# An antibody Fv against PTS fructose transporter subunit IIA

Target, PTS fructose transporter subunit IIA from Enterobacteriaceae: MAALTASCIDLNIQGNGAYSVLKQLATMALQNGFITDSHQFLQTLLLREKMHSTGFGSGVAVPHGKSACVKQPFVLFARKAQAIDWKASDGEDVNCWICLGVPQSGEEDQVKIIGTLCRKIIHQDFIHQLQQGDADQVLALLNQTLSS

Starting Fv: VH: QVQLQQSDAELVKPGASVKISCKASGYFFYEMVIHWAKQKPEQGLEWIGYILFFDGDAKYNEKFKGKATLTADKSSSTAYMQLNSLTSEDSAVYFCKRFPGRHWGQGTTLTVSS VL: DIQMTQSPASLSVSVGETVTITCRASENIRYVSAWYQQKQGKSPQLLVYANNKLADGVPSRFSGSGSGTQYSLKINSLQSEDFGSYYCQHRSDDKVTFGGGTRLEIK

Backbone model:
Amino acid sequence: MAALTASCIDLNIQGNGAYSVLKQLATMALQNGFITDSHQFLQTLLLREKMHSTGFGSGVAVPHGKSACVKQPFVLFARKAQAIDWKASDGEDVNCWICLGVPQSGEEDQVKIIGTLCRKIIHQDFIHQLQQGDADQVLALLNQTLSS
Amino acid sequence: QVQLQQSDAELVKPGASVKISCKASGYFFYEMVIHWAKQKPEQGLEWIGYILFFDGDAKYNEKFKGKATLTADKSSSTAYMQLNSLTSEDSAVYFCKRFPGRHWGQGTTLTVSS
Amino acid sequence: DIQMTQSPASLSVSVGETVTITCRASENIRYVSAWYQQKQGKSPQLLVYANNKLADGVPSRFSGSGSGTQYSLKINSLQSEDFGSYYCQHRSDDKVTFGGGTRLEIK
């Protein structure tokens, strides 16, 4: 997986529901050249949420999907000022999204990245940095977390 | 949809060991962080520790190091807590809980009786 | 380690009264991560998360508040189903701390 760059971070996304947030994440993936079809990737993200919410808790969701339209594993980060309902398992609304895409053959990468994020989300300092950090701080944090 | 099912109540003698299970359903194993808590009769909740199914890493409240051992089996989606060298002070209800999340197991009552 | 001192330990009240349960942290914290209700013989049930947000299905007569070291759960117009025990919870770096609990009994 390539390191995240500044174009992988958006601290002021818009929208009031899951569809609009996921659509913006798919658009970001397309604009970064990570995927060949934003509609196909959006459908992948939507289907994953329907299995059970990717709202891991503490205001963070991890939308993710495996799709043939994904060129290489990638991670994006988005934040909103006002949190929205993501049906998170702890009952908290979500204002931070760590979005993961992997190629059709990328199941092992997906499992490793999600497991690593689950370990970090239990730490309140990690959550605080995602919620309060500027773009450079968030970028450095995610690249450091995912480089292992 | 999401459920945490704990093993049945145990009645054991001092000095013995016991292993309590917590089976999760409705979660992917890489999302599984299971916390354990102790509640003595007529008393409050006390955190024991947690385990990540992803890599089996466990962290403990210092008070429970040496008393409790946390393990997990990815293939069965089951977390285990072993309690050693049991005394009457270990008599309690033990709960598992997923973090992050709001779901608790139903509790397992342990009675240590001489 | 952060300690959570919950008061009162028990309270005998009548239906219709307003109750406030207090949880004091040993140092400044960002917020109380949860308030739980526990019925005898049952597991805890989430009432309030992130200091002041009601969990789905919780009546609006419950409210959480506070900042710094002082946090509260308020129950307006107590109902018969509200009797039981209440716990605050703080979560930080690898650690979870519960308040000592408040037993709410019918007068």

All structures and binding effects described here were computed, and none was measured at the bench. Residues were numbered sequentially along each chain. Each mutant was built on and compared with the reference, the best design up to that point.

In the starting model, the heavy chain covered a helical surface bearing target Val111, Ile114, Arg119 and Ile122. It also reached target Arg48 and the loop residues His52, Phe56 and Ser89.

## CDR-H2 and its neighbours along the target helix

The heavy-chain L52E/D55E mutant was predicted to bind less strongly than the starting Fv. Heavy-chain Leu52 had rested against target Arg119, and Asp55 had formed a salt bridge with it. The mutant could not be placed reliably. Glutamates might seem to suit an arginine, but these may have traded useful nonpolar surface for crowded negative charge.

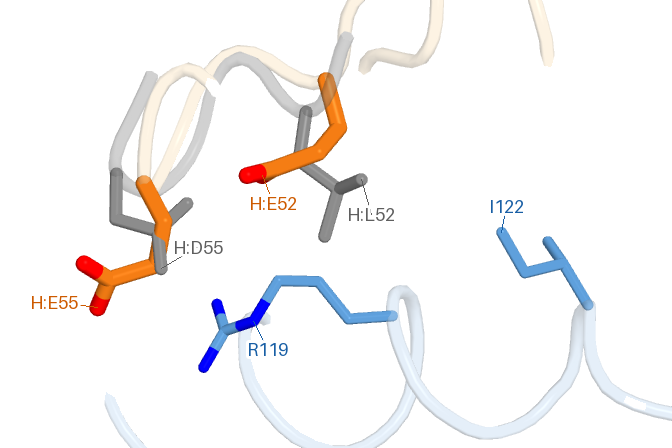
Heavy-chain L52E/D55E near target Arg119 and Ile122, with old side chains gray, new ones orange and target residues blue. These views use one predicted model apiece and draw its polar contacts as dashes; the description keeps to bonds found in a majority of the models.

For heavy-chain Y30Q/L52V, the predicted effect on binding was a large decrease. Heavy-chain Tyr30 had covered target Val111 and Ile114, while Leu52 met target Arg119. No dependable pose emerged. Both replacements offered less hydrophobic surface, a plausible cost that could not be assigned to either alone.

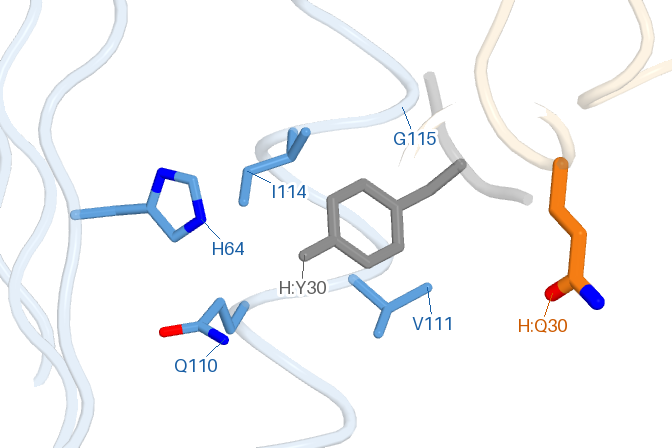
Heavy-chain Y30Q with target His64, Val111 and Ile114.

The binder with heavy-chain Y50N was a weaker predicted hit than the reference. The tyrosine had lain against target Ile122. A short, polar asparagine would probably cover that aliphatic side chain poorly, although the mutant's placement was too uncertain to confirm this.

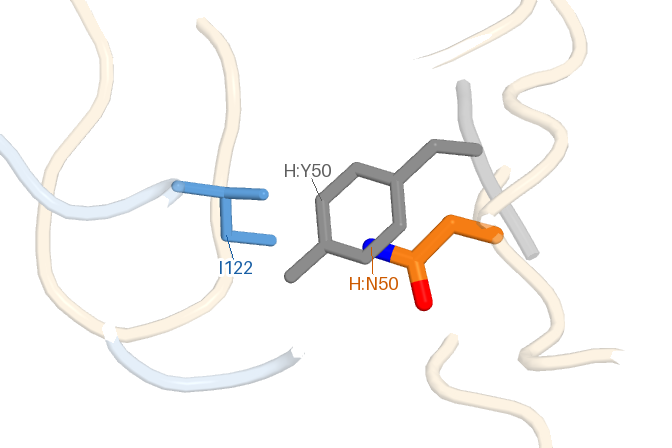
Heavy-chain Y50N beside target Ile122.

Heavy-chain L52I seemed to enhance modelled affinity, and this mutant became the reference. Isoleucine leaned on target Arg119 as leucine had, while heavy-chain Pro100 lost contact with target Gly57. The contacts did not explain the gain; the stiffer, beta-branched side chain may simply have fitted better.

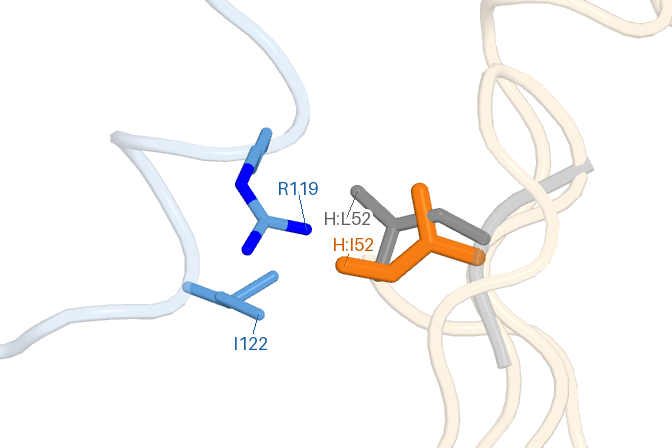
Heavy-chain L52I with target Arg119 and Ile122.

## The heavy chain around target His52, Ser89 and Arg119

With heavy-chain F28N, computed affinity declined from the reference. Phenylalanine had spanned target Arg48, Met51 and His52, whereas asparagine only grazed Arg48 and His52. Target His52 also lost a hydrogen bond from the heavy-chain Gly26 backbone and its packing with heavy-chain Glu31. The broad ring apparently helped seat this part of CDR-H1.

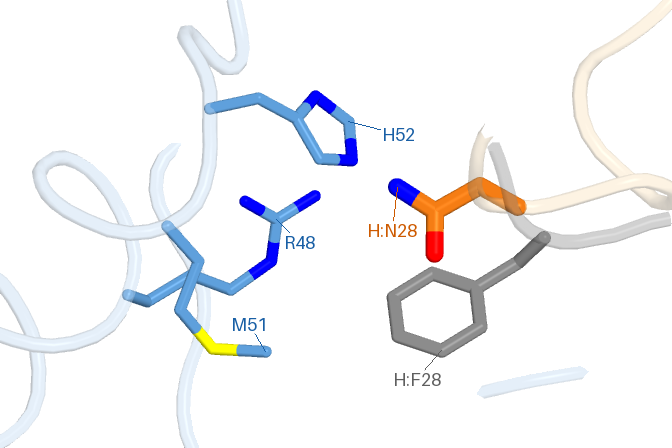
Heavy-chain F28N with target Arg48, Met51 and His52.

The takeaway for heavy-chain R98G was that predicted binding deteriorated sharply. The arginine had hydrogen-bonded to target Ser89, and without it the complex had no trustworthy pose. Glycine offered no side chain for that bond and may also have loosened CDR-H3.

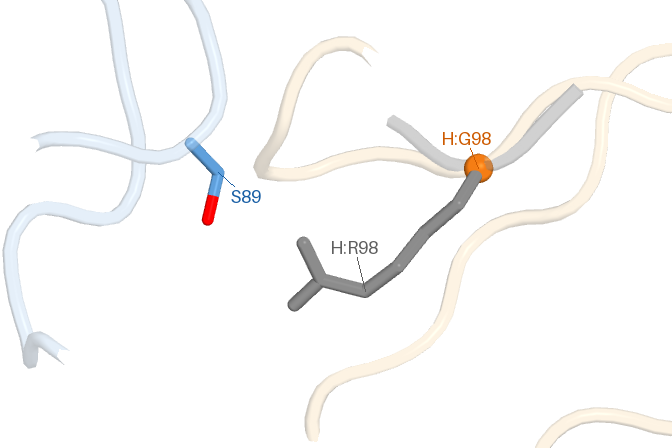
Heavy-chain R98G, laid onto the earlier design's pose, beside target Ser89.

The heavy-chain G26N/D55E mutant was expected to bind far less strongly. The heavy-chain Gly26 backbone had bonded to target His52, and heavy-chain Asp55 had paired with target Arg119. The new contacts were unresolved. Asparagine may have strained a turn suited to glycine, or the longer glutamate may have misplaced its charge.

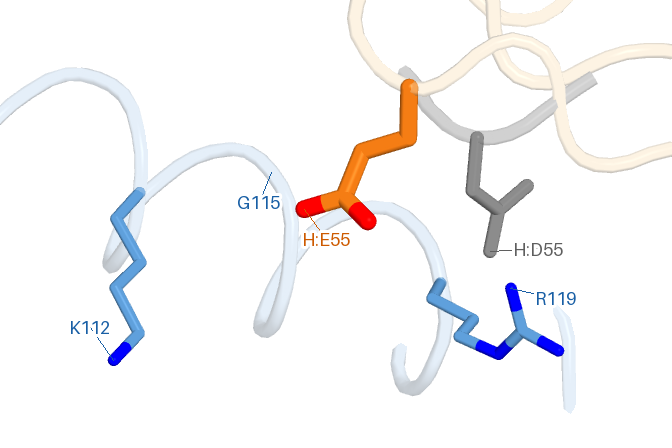
Heavy-chain D55E with target Lys112, Gly115 and Arg119.

For heavy-chain E31F/light-chain V32L, the computed effect on binding was a decrease. Heavy-chain Glu31 had formed a salt bridge with target Arg48, a hydrogen bond to His52 and packing against His52 and Phe56. Phenylalanine instead met target Val111, Ile114 and Cys118. Light-chain position 32 made no lasting target contact in either form.

Elsewhere, heavy-chain Gly26 lost its bond to target His52, Phe28 its contact with target Met51, and Asp57 its salt bridge to target Arg119. The new hydrophobic contacts apparently did not repay these losses.

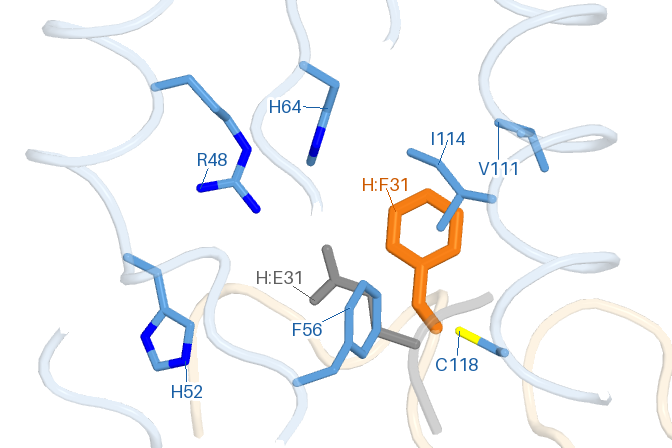
Heavy-chain E31F with target Arg48, His52, Phe56, Val111, Ile114 and Cys118.

The binder with heavy-chain I52R was a much weaker predicted hit than the reference. Isoleucine had sat against target Arg119, and the mutant gave no credible pose. A long, positive side chain beside another arginine probably brought both repulsion and crowding.

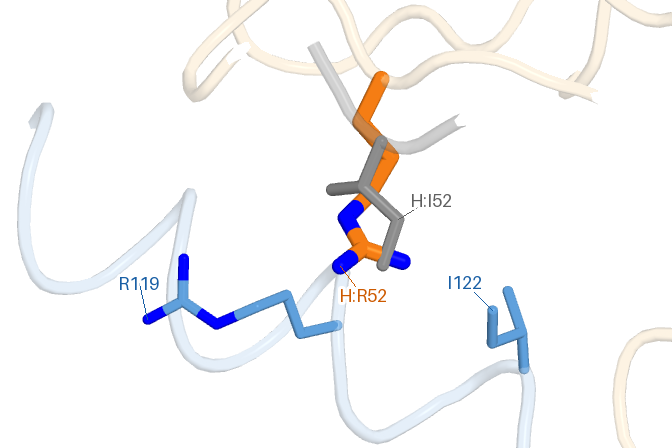
Heavy-chain I52R near target Arg119 and Ile122.

Heavy-chain D57Y/light-chain V32L seemed to enhance predicted affinity, and both changes joined heavy-chain L52I in the reference. Tyrosine gave up aspartate's salt bridge to target Arg119 but still lay against it, perhaps because an aromatic face suits arginine's flat, charged group. Light-chain Leu32, like the valine before it, had no stable target contact, though an indirect contribution remained possible. The gain came despite lost packing of heavy-chain Glu31, Phe99 and Arg102 against target Phe56, Ile122 and Ser89, respectively.

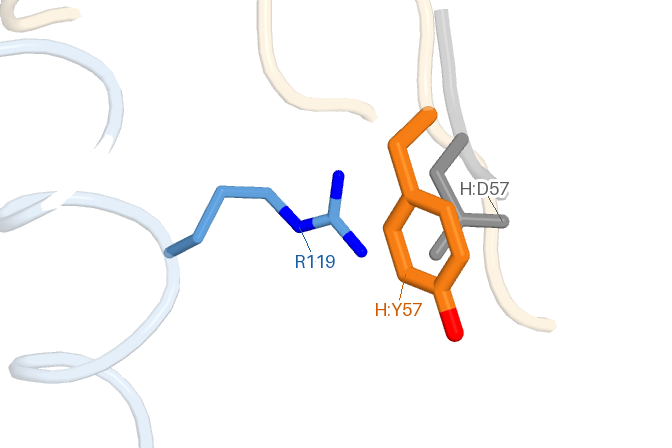
Heavy-chain D57Y beside target Arg119.

With heavy-chain Y27H, modelled affinity fell steeply from the reference. There, the tyrosine had touched target His52 and hydrogen-bonded to target Ser89. The shorter histidine probably could not bridge the two, but its position remained uncertain.

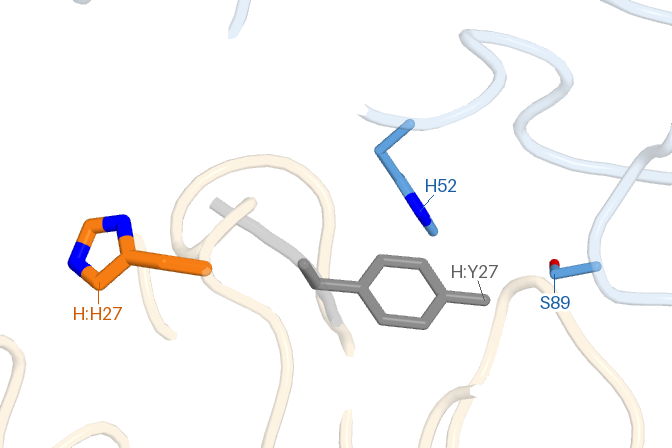
Heavy-chain Y27H, laid onto the earlier design's pose, with target His52 and Ser89.

## The surface around target Phe56 and Ile122

The takeaway for heavy-chain E31F/light-chain R91D was that predicted binding improved, and both changes were carried forward. Heavy-chain position 31 exchanged its salt bridge with target Arg48 for packing against target Thr54, Phe56, Ile114 and Cys118, a largely nonpolar patch suited to a phenyl ring. Light-chain Arg91 had bonded to the backbone of target Ile122, whereas aspartate only brushed target His123.

The pose shifted. Heavy-chain Phe29 reached target Gly55 and Phe56, and heavy-chain Ile52 reached target Cys118. Heavy-chain Phe29 and Tyr30 left target Val111, and heavy-chain Phe28 left target Met51. Since E31F had earlier appeared in a losing pair, its value may have depended on the light-chain change or the updated reference. Neither change was tested alone.

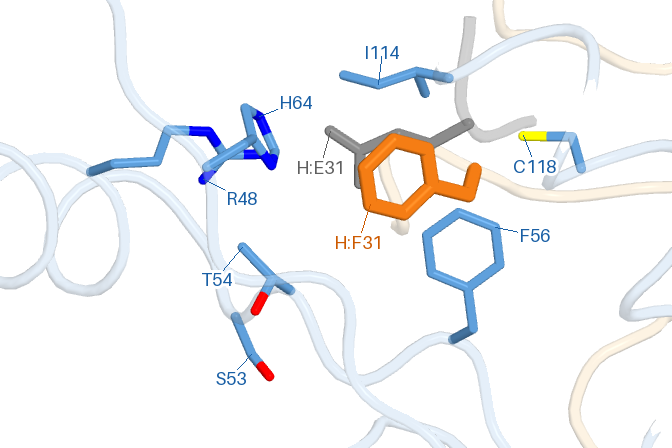
Heavy-chain E31F with target Arg48, Thr54, Phe56, Ile114 and Cys118.

The heavy-chain F99Q mutant was predicted to bind more strongly and became the reference. Phenylalanine had been back in contact with target Ile122 in the preceding design. Glutamine kept that contact and added a hydrogen bond to the same residue's backbone. Its amide probably satisfied a polar group that the ring could not.

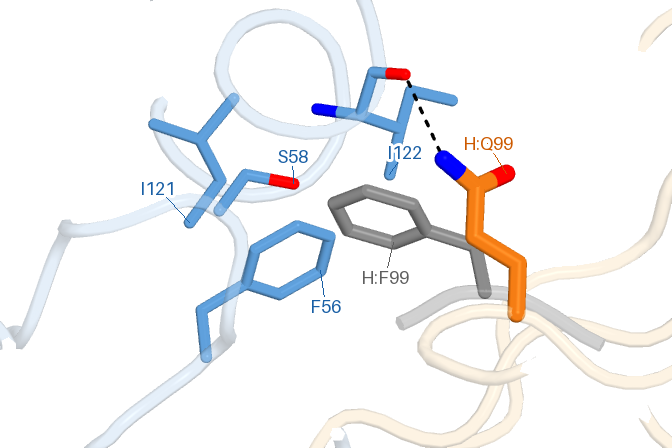
Heavy-chain F99Q with target Phe56, Ser58, Ile121 and Ile122.

For heavy-chain V33A/light-chain D94G, the predicted effect on binding was a decrease. Heavy-chain Ala33 settled against target Ile122, which valine had only skimmed. Light-chain Gly94 grazed target His123, where aspartate had made no consistent contact, and light-chain Asp91 gained packing and a hydrogen bond to that histidine. Heavy-chain Pro100 lost target Asp90. These contacts, mostly gains, did not account for the decline.

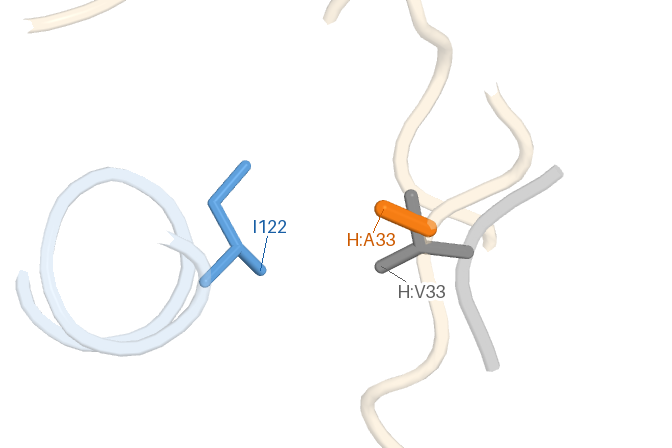
Heavy-chain V33A beside target Ile122.

The binder with heavy-chain Y50W/P100L was a far weaker predicted hit than the reference. Tryptophan retained tyrosine's contact with target Ile122. Proline had fitted against target Phe56, Gly57 and Asp90, whereas leucine met Gly57 and Ser58. New contacts from heavy-chain Phe31 to target His64 and heavy-chain Val33 to target Ile122 did not compensate. Losing proline's shape and rigidity may have been costly, as may adding tryptophan's bulk.

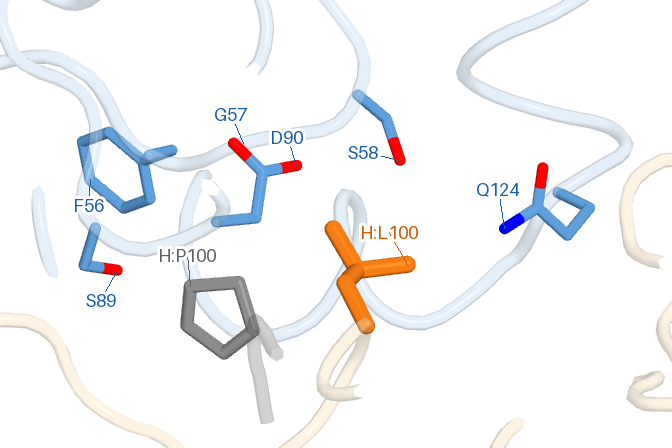
Heavy-chain P100L with target Phe56, Gly57, Ser58 and Asp90.

## The whole interface

The best design carried heavy-chain E31F/L52I/D57Y/F99Q and light-chain V32L/R91D. It was predicted to bind far better than the starting Fv, and its interface was modelled with confidence.

Final Fv: VH: QVQLQQSDAELVKPGASVKISCKASGYFFYFMVIHWAKQKPEQGLEWIGYIIFFDGYAKYNEKFKGKATLTADKSSSTAYMQLNSLTSEDSAVYFCKRQPGRHWGQGTTLTVSS VL: DIQMTQSPASLSVSVGETVTITCRASENIRYLSAWYQQKQGKSPQLLVYANNKLADGVPSRFSGSGSGTQYSLKINSLQSEDFGSYYCQHDSDDKVTFGGGTRLEIK

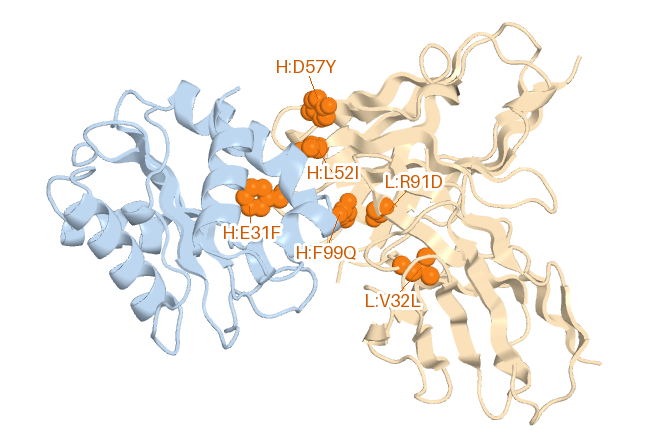
The final complex, with the target pale blue, the binder pale orange and side chains that differ from the start as orange spheres.

The predictions favored an interface carried mainly by the heavy chain, with aromatic rings over the target's nonpolar surface. Heavy-chain Phe29 and Phe31 covered target Phe56, while Phe31 and Phe54 met target Ile114 and Cys118. Around target Arg119, the favored heavy-chain combination was a branched hydrophobe, Ile52, a short acid, Asp55, and an aromatic, Tyr57. Target Ile122 was best served by the ring of heavy-chain Tyr50 and a backbone hydrogen bond from heavy-chain Gln99.

At the target's loops, the predictions favored keeping heavy-chain Arg98 for its bond to target Ser89, along with the compact heavy-chain Pro100. Light-chain Arg30, Tyr31 and Tyr49 added polar contacts to target Asp125, Gln124 and Glu92, respectively, but were never varied.

The clearest things to avoid in the heavy chain were arginine at 52, glycine at 98, and smaller polar replacements for the aromatics at 27, 28 and 50. Heavy-chain D55E and P100L also looked unfavorable, although they were only tried alongside other changes.